Client: How can a small protein cover exposed hydrophobic side chains while also satisfying the charges and loop backbone beside them? That is the problem at this site on ribonuclease VapC.

The target is: MRKVLIDTNIYSLAMKGDPPTVQVLKKIDQIGFSAVSIGELFSGFKAGNRESENREELNIFLDSPRVVIHALDEETADFYATILNNLKKAGTPIPTNDIWLAAVAFQHGYKLYSRDRHFKLIPGLARIDTQP

The starting design, a 64-residue minibinder, is: MTNEEIKELFQEALRAYEESGFGDGDGETYKTALVDEKYSGLSEEERDKIKRRVRLEFVKWFMN

Folding the sequences together gives this model.
């Protein structure tokens, strides 16, 4: 089973029809999407003036039988703390939301699909190859 | 436009998108260029509404 967790940037590329992104997602059996990413999208929708339309688009995506929405729970927090402490020891801090996303990926066994270079700093995180 | 007309427009845009072989083309460009060409007599606001409806059919297509 091919399982991929995506971030908000990949979501936006997919909604715009970016061909490499669409090609990857069409082949994936299960697409994970975190509550952290939903929060980021809602924040952006509320800051603009097309919230209703943007939420309709998001609902179509989230309603797909291939999409699984993940909340953050105590197990996620355990992964988060481990990743955070490892990054502190290495002197390579990354944004908090990226750490939460990586924690969800470890917890549920996803490959992470993201163009964010920060994820290269997390040892053992499975990632999908992205275009340069 | 009716839902059926939107779905027909989407199918035409999808064929162009797929015939590109997922190459250099921006997926949004294929969808928007077709609408702009076919509906040049409509206002920009009216064309934007059509483009959004076609985009929703595209999302349904690749997600399901």
């Amino acid at each position: 089973m091919r399982k991929v967790l995506i971030d908000t940037n990949i979501y936006s590329l997919a909604m715009k029809g970016d061909p490499p992104t669409v090609q990857v997602l069409k082949k994936i059996d299960q697409i994970g999407f975190s509550a952290v990413s939903i929060g980021e999208l809602f924040s952006g929708f509320k800051a603009g003036n097309r919230e209703s339309e943007n939420r309709e688009e998001l609902n179509i995506f989230l309603d797909s039988p291939r999409v699984v929405i993940h909340a953050l729970d105590e197990e996620t927090a355990d992964f988060y703390a481990t990743i955070l402490n490892n990054l502190k020891k290495a002197g390579t801090p990354i944004p908090t939301n990226d750490i939460w996303l990586a924690a969800v990926a470890f917890q549920h066994g996803y490959k992470l699909y993201s163009r964010d270079r920060h994820f290269k700093l997390i040892p053992g995180l499975a990632r999908i190859d992205t275009q340069p | 436009m009716t839902n059926e007309e939107i779905k027909e427009l989407f199918q035409e845009a999808l064929r162009a998108y797929e015939e590109s072989g997922f190459g250099d083309g921006d997926g949004e460009t294929y969808k928007t260029a077709l609408v702009d060409e076919k509906y040049s007599g409509l206002s920009e606001e009216e064309r934007d509404k059509i483009k959004r409806r076609v985009r929703l059919e595209f999302v349904k297509w690749f997600m399901n």

Consultant: Every structure and outcome here is computed, so anything said about binding is a prediction with no measurement behind it. Each trial mutates the binder, starting from the best design so far and being compared with it.

Client: Take Y17V with M63V. Tyr17 hydrogen-bonds to the target's Gly17 backbone and rests on its Pro19. Met63 touches target Ile31, Phe61 and Ser64, and its backbone bonds to Ser64 and Arg66.

Consultant: The pair is predicted to be neutral and is not kept. Val17 makes no lasting contact, while Val63 retains target Phe61 and Ser64. New packing by binder Phe58, Val59 and Trp61 may offset the losses.

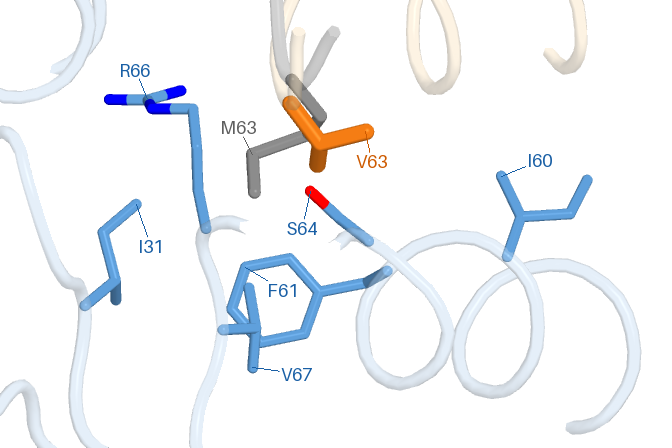
M63V near target Ile31, Phe61 and Ser64, with the old side chain gray, the new one orange and target residues blue. Only one of the repeated predictions is pictured each time, with dashes for its possible hydrogen bonds; some don't hold up in repeat predictions, and the text doesn't count them.

Client: What about V59F? Val59, in helix 3, sits against target Met15 and Ile60.

Consultant: It is inferior by the score. The binder cannot be placed reliably, but the ring may be too bulky here.

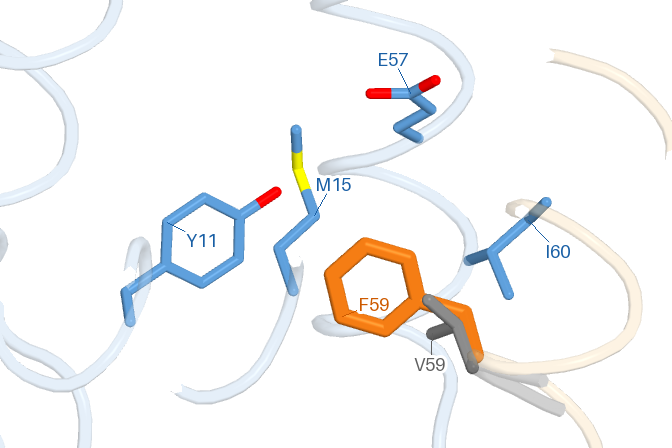
V59F beside target Met15, Glu57 and Ile60.

Client: And F22S with F58Y? Loop residue Phe22 touches target Pro19 and Gln23, and Phe58 lies on target Gly17 and Val22.

Consultant: The calculation disfavors them and gives no dependable pose. Both add hydroxyls at packing positions, and either could be responsible.

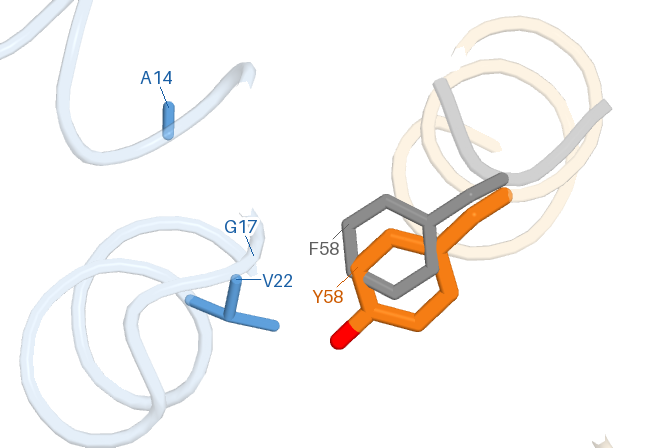
F58Y near target Ala14, Gly17 and Val22.

Client: How do L56K and M63R fare? Leu56 contacts target Glu57 and Ile60, and Met63 lies by target Phe61.

Consultant: They are predicted to be deleterious. The geometry is uncertain, though bringing charges against nonpolar surface could be costly.

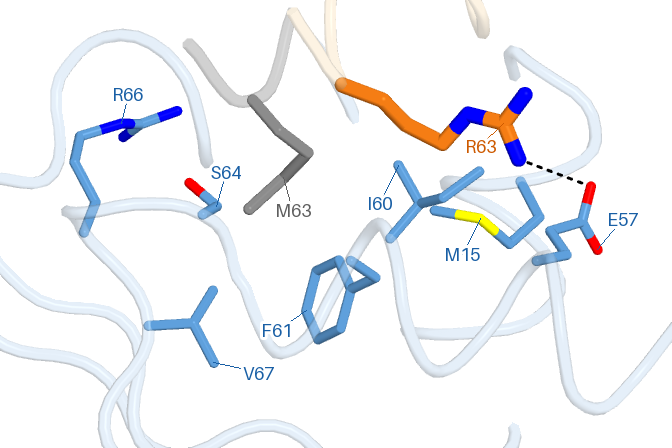
M63R near target Phe61, Ser64 and Arg66.

Client: Consider E28N, in helix 2. Glu28 shares a backbone hydrogen bond with target Lys16.

Consultant: It is level by the score. Asn28 keeps the bond and packs against that lysine, consistent with a main-chain interaction that either residue can supply.

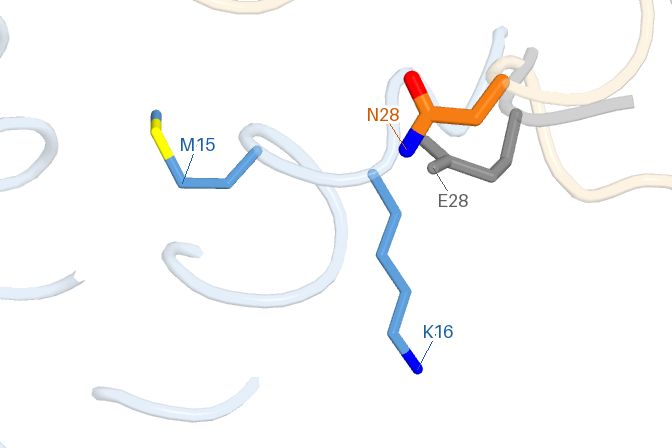
E28N beside target Met15 and Lys16.

Client: What of F62E with M63A? Phe62 covers target Ala14, Met15, Val22 and Lys26, while Met63 reaches target Ile31, Phe61 and Ser64.

Consultant: The prediction is neutral, but without a trustworthy pose. Contacts cannot explain the tie, so it is weak evidence that these side chains are dispensable.

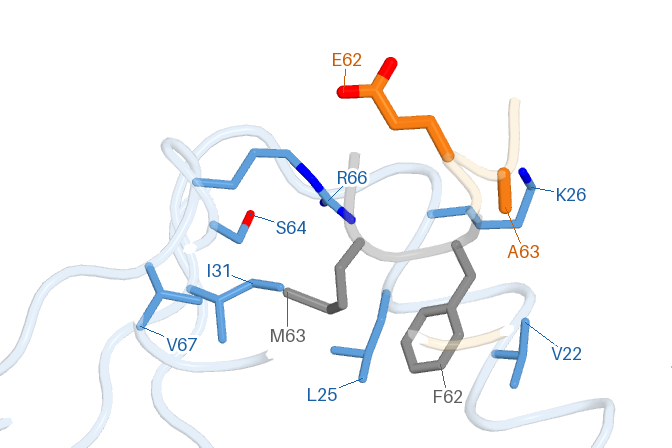
F62E and M63A laid onto the earlier design's pose, near target Val22, Lys26 and Ile31.

Client: And Y17I alone, replacing the helix 1 tyrosine that meets target Gly17 and Pro19?

Consultant: It is disfavored by the calculation, with its placement unresolved. Losing the hydrogen bond is an incomplete explanation, since valine also lost it and tied when paired with M63V.

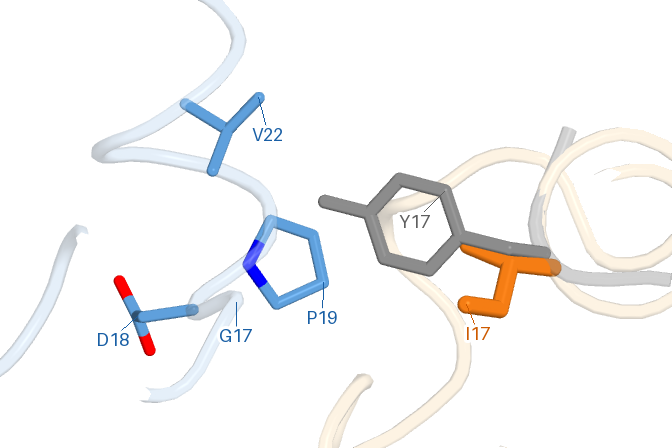
Y17I near target Gly17, Pro19 and Val22.

Client: What does L42F do? Leu42 sits in a loop with no persistent target contact.

Consultant: The calculation is indifferent. Phe42 also stays off the target, which probably explains why.

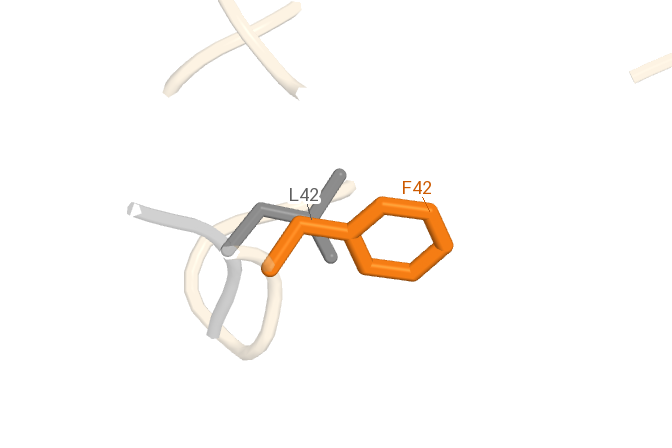
L42F, with no target residue close enough to draw.

Client: Suppose Y17F accompanies F58Y. Both original rings contact target Gly17.

Consultant: That variant is inferior by the score and has no reliable pose. One hydroxyl is removed and another added, and their effects cannot be separated.

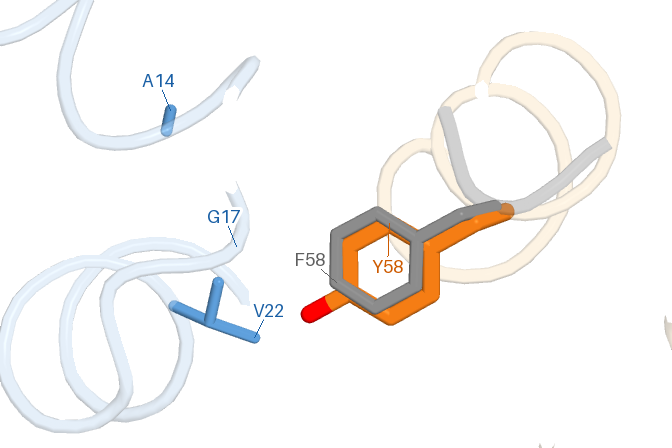
F58Y alongside target Ala14, Gly17 and Val22.

Client: How about R55Y with F58W? Arg55 bonds to the backbone of target Met15, packs there and forms a salt bridge with target Glu57. Phe58 meets target Gly17 and Val22.

Consultant: The pair is predicted to be deleterious, so the starting design stands. No clear pose emerges; lost charge pairing and crowding are both plausible causes.

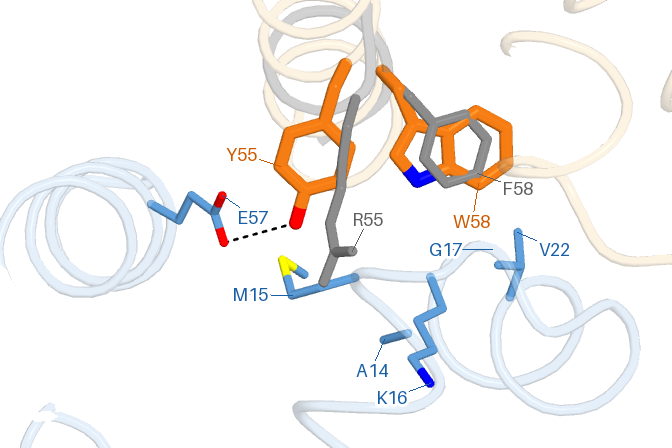
R55Y and F58W near target Met15, Gly17 and Glu57.

Client: And F22A with F62L? Phe22 leans on target Pro19 and Gln23, and Phe62 on target Ala14, Met15, Val22 and Lys26.

Consultant: This is far superior by the score and becomes the best design so far. Ala22 only grazes its old partners, and Leu62 keeps all but target Met15. Binder Leu56, Val59 and Trp61 gain packing on target Glu56, Glu57 and Val22, respectively, although Met63 loses target Ile31 and Arg66. Smaller side chains may let helix 3 settle better, but neither mutation can be credited alone.

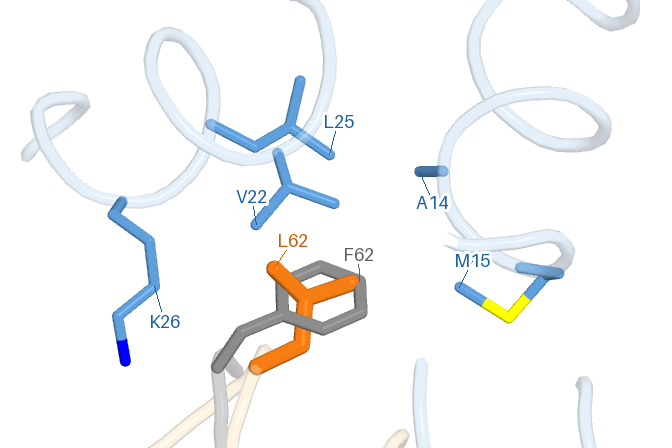
F62L among target Ala14, Met15, Val22 and Lys26.

Client: What happens with G25P? Gly25, in a loop, just brushes target Pro19.

Consultant: It is predicted to be neutral and is left behind. Pro25 only skims target Asp18 and Pro19, apparently adding little.

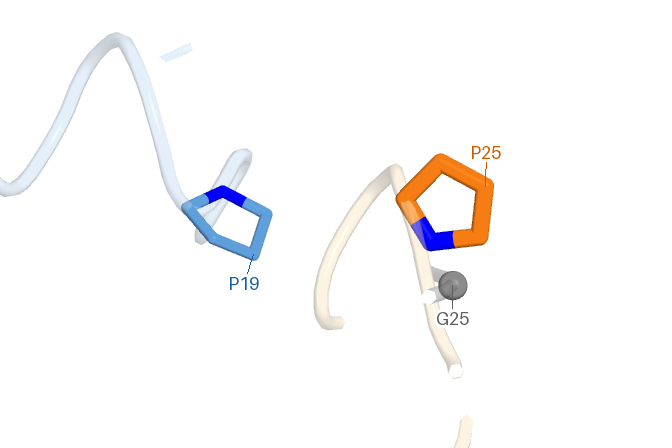
G25P near target Pro19.

Client: Take Y17R with F58Y. Tyr17 now packs against target Gly17 and Pro19, keeping its hydrogen bond, and Phe58 touches target Gly17.

Consultant: The calculation disfavors the pair. Arg17 loses the bond and most of the packing. Tyr58 bonds to the target's Ala14 backbone and touches its Met15, which gains a hydrogen bond from binder Lys31 but loses packing from binder Arg55. The new bonds seem not to repay the losses.

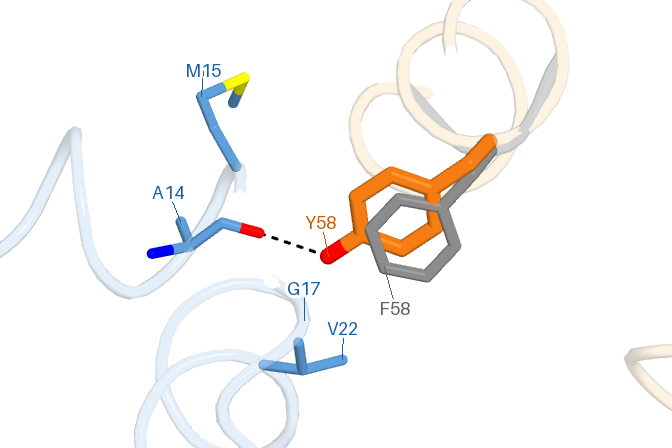
F58Y near target Ala14, Met15 and Gly17.

Client: And M63Q? Met63 rests on target Phe61 and Ser64.

Consultant: It is inferior by the score. The binder adopts a different pose, with Gln63 against target Thr82 and Asn86. A polar amide may suit the original patch less well than methionine or valine.

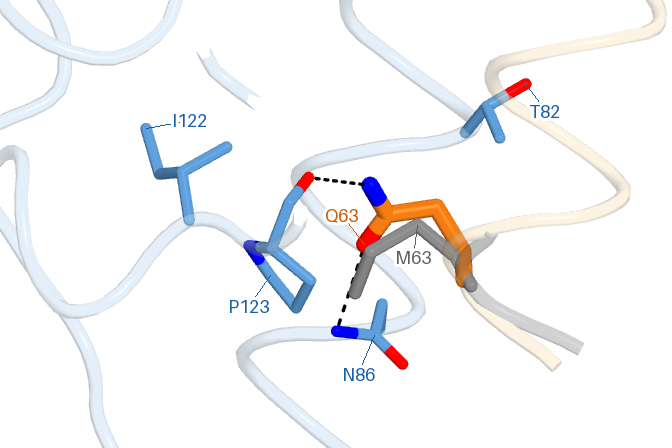
M63Q near target Thr82 and Asn86, with the old binder laid onto the new pose.

Client: What about G21L? This loop glycine has only glancing contact with target Pro19.

Consultant: The calculation favors neither version, so glycine stays. Leu21 packs against target Pro19 and binder Tyr17 gains target Val22, but contact at this edge seems to be worth little.

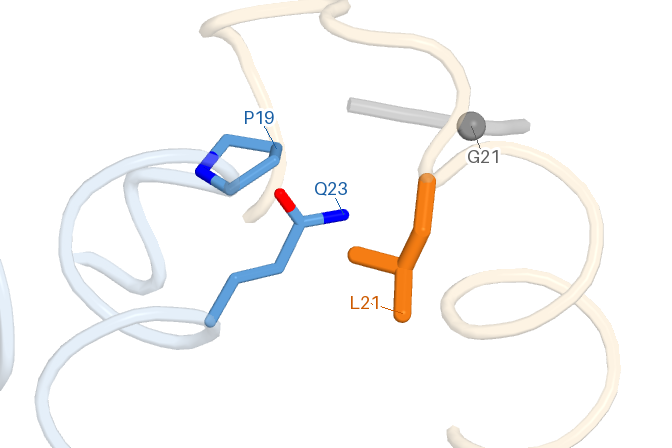
G21L beside target Pro19 and Gln23.

Client: How does D24G do with G25P? Asp24 has no stable target contact, and Gly25 grazes target Pro19.

Consultant: They are strongly favored by the calculation, and both carry forward. Each new residue merely brushes target Pro19, but binder Asp26 gains packing on target Lys16, and binder Arg55 on target Glu57. Since G25P alone was neutral, D24G matters, by itself or with the proline. Glycine may allow a better-fitting loop shape.

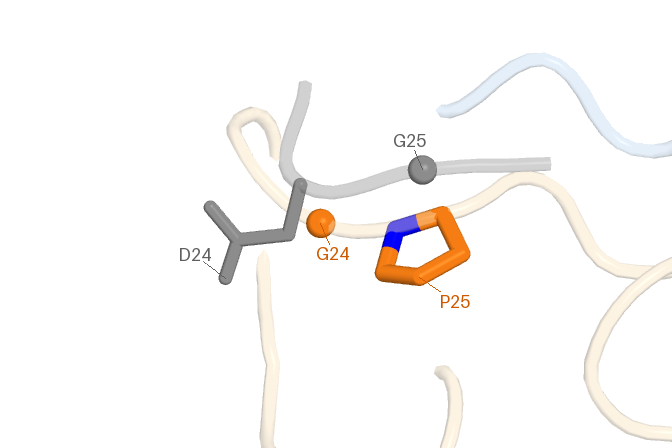
D24G and G25P, with no target residue near enough to show.

Client: Consider D26N with D48E. Asp26 packs and forms a salt bridge with target Lys16, and Asp48, in helix 3, pairs with target Arg50.

Consultant: Together they are predicted to be highly deleterious and are dropped. Both salt bridges vanish, as do binder Gly27's backbone bonds and binder Glu28's packing on target Lys16. Removing one charge and lengthening the other side chain may misalign this region, though their shares are unknown.

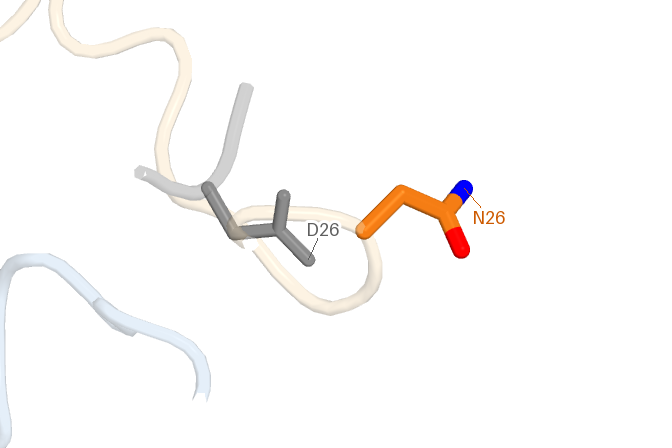
D26N, with the old binder laid onto the new pose and no target residue close enough to draw.

Client: And G27F? Gly27, in helix 2, bonds backbone to backbone with target Lys16 and Gly17.

Consultant: It is predicted to be beneficial and is kept. Phe27 preserves those bonds, binder Asp26 gains packing on target Gly17, and binder Arg55 loses packing on target Glu57. The contacts do not clearly explain the gain; replacing glycine might steady the helix.

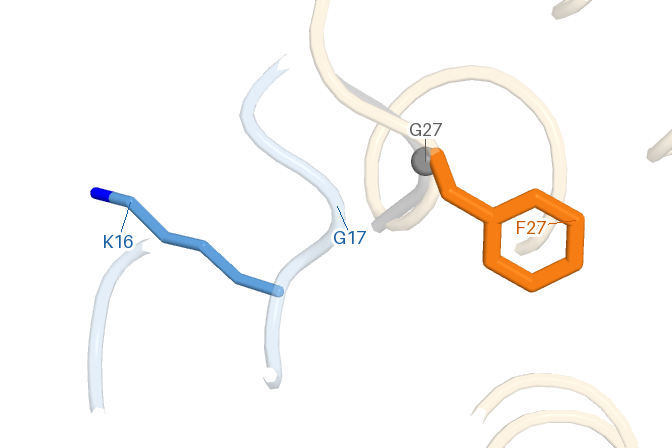
G27F beside target Lys16 and Gly17.

Client: Which design is best overall?

Consultant: The one carrying F22A, D24G, G25P, G27F and F62L. It is far superior to the start by the score, and its interface is confidently predicted.

Its sequence is: MTNEEIKELFQEALRAYEESGAGGPDFETYKTALVDEKYSGLSEEERDKIKRRVRLEFVKWLMN

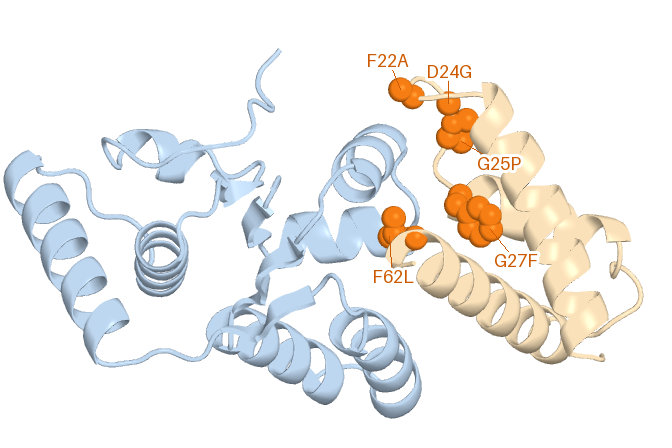
The whole final complex, with the target pale blue, the binder pale orange and side chains that differ from the start as orange spheres.

Client: So what does this target want from a binder?

Consultant: The predictions favor a hydrophobic face on helix 3: Leu56 and a compact Val59 against target Ile60, Phe58 on target Gly17, Trp61 and Leu62 by target Val22 and Lys26, and Met63 on target Phe61. Complementary charges border it, with Asp48 meeting target Arg50, Arg52 meeting target Glu53 and Glu56, and Arg55 meeting target Glu57. The target's Lys16 and Gly17 form backbone hydrogen bonds with binder positions 27 and 28, with binder Tyr17 and Asp26 alongside.

The calculations also favor Ala22 together with Leu62, and Gly24 together with Pro25. They argue against a ring at binder position 59, isoleucine at 17 and glutamine at 63. On the evidence of paired mutations only, they also discourage tyrosine or tryptophan at 58, positive charges at 56 and 63, and altering the aspartates at 26 and 48.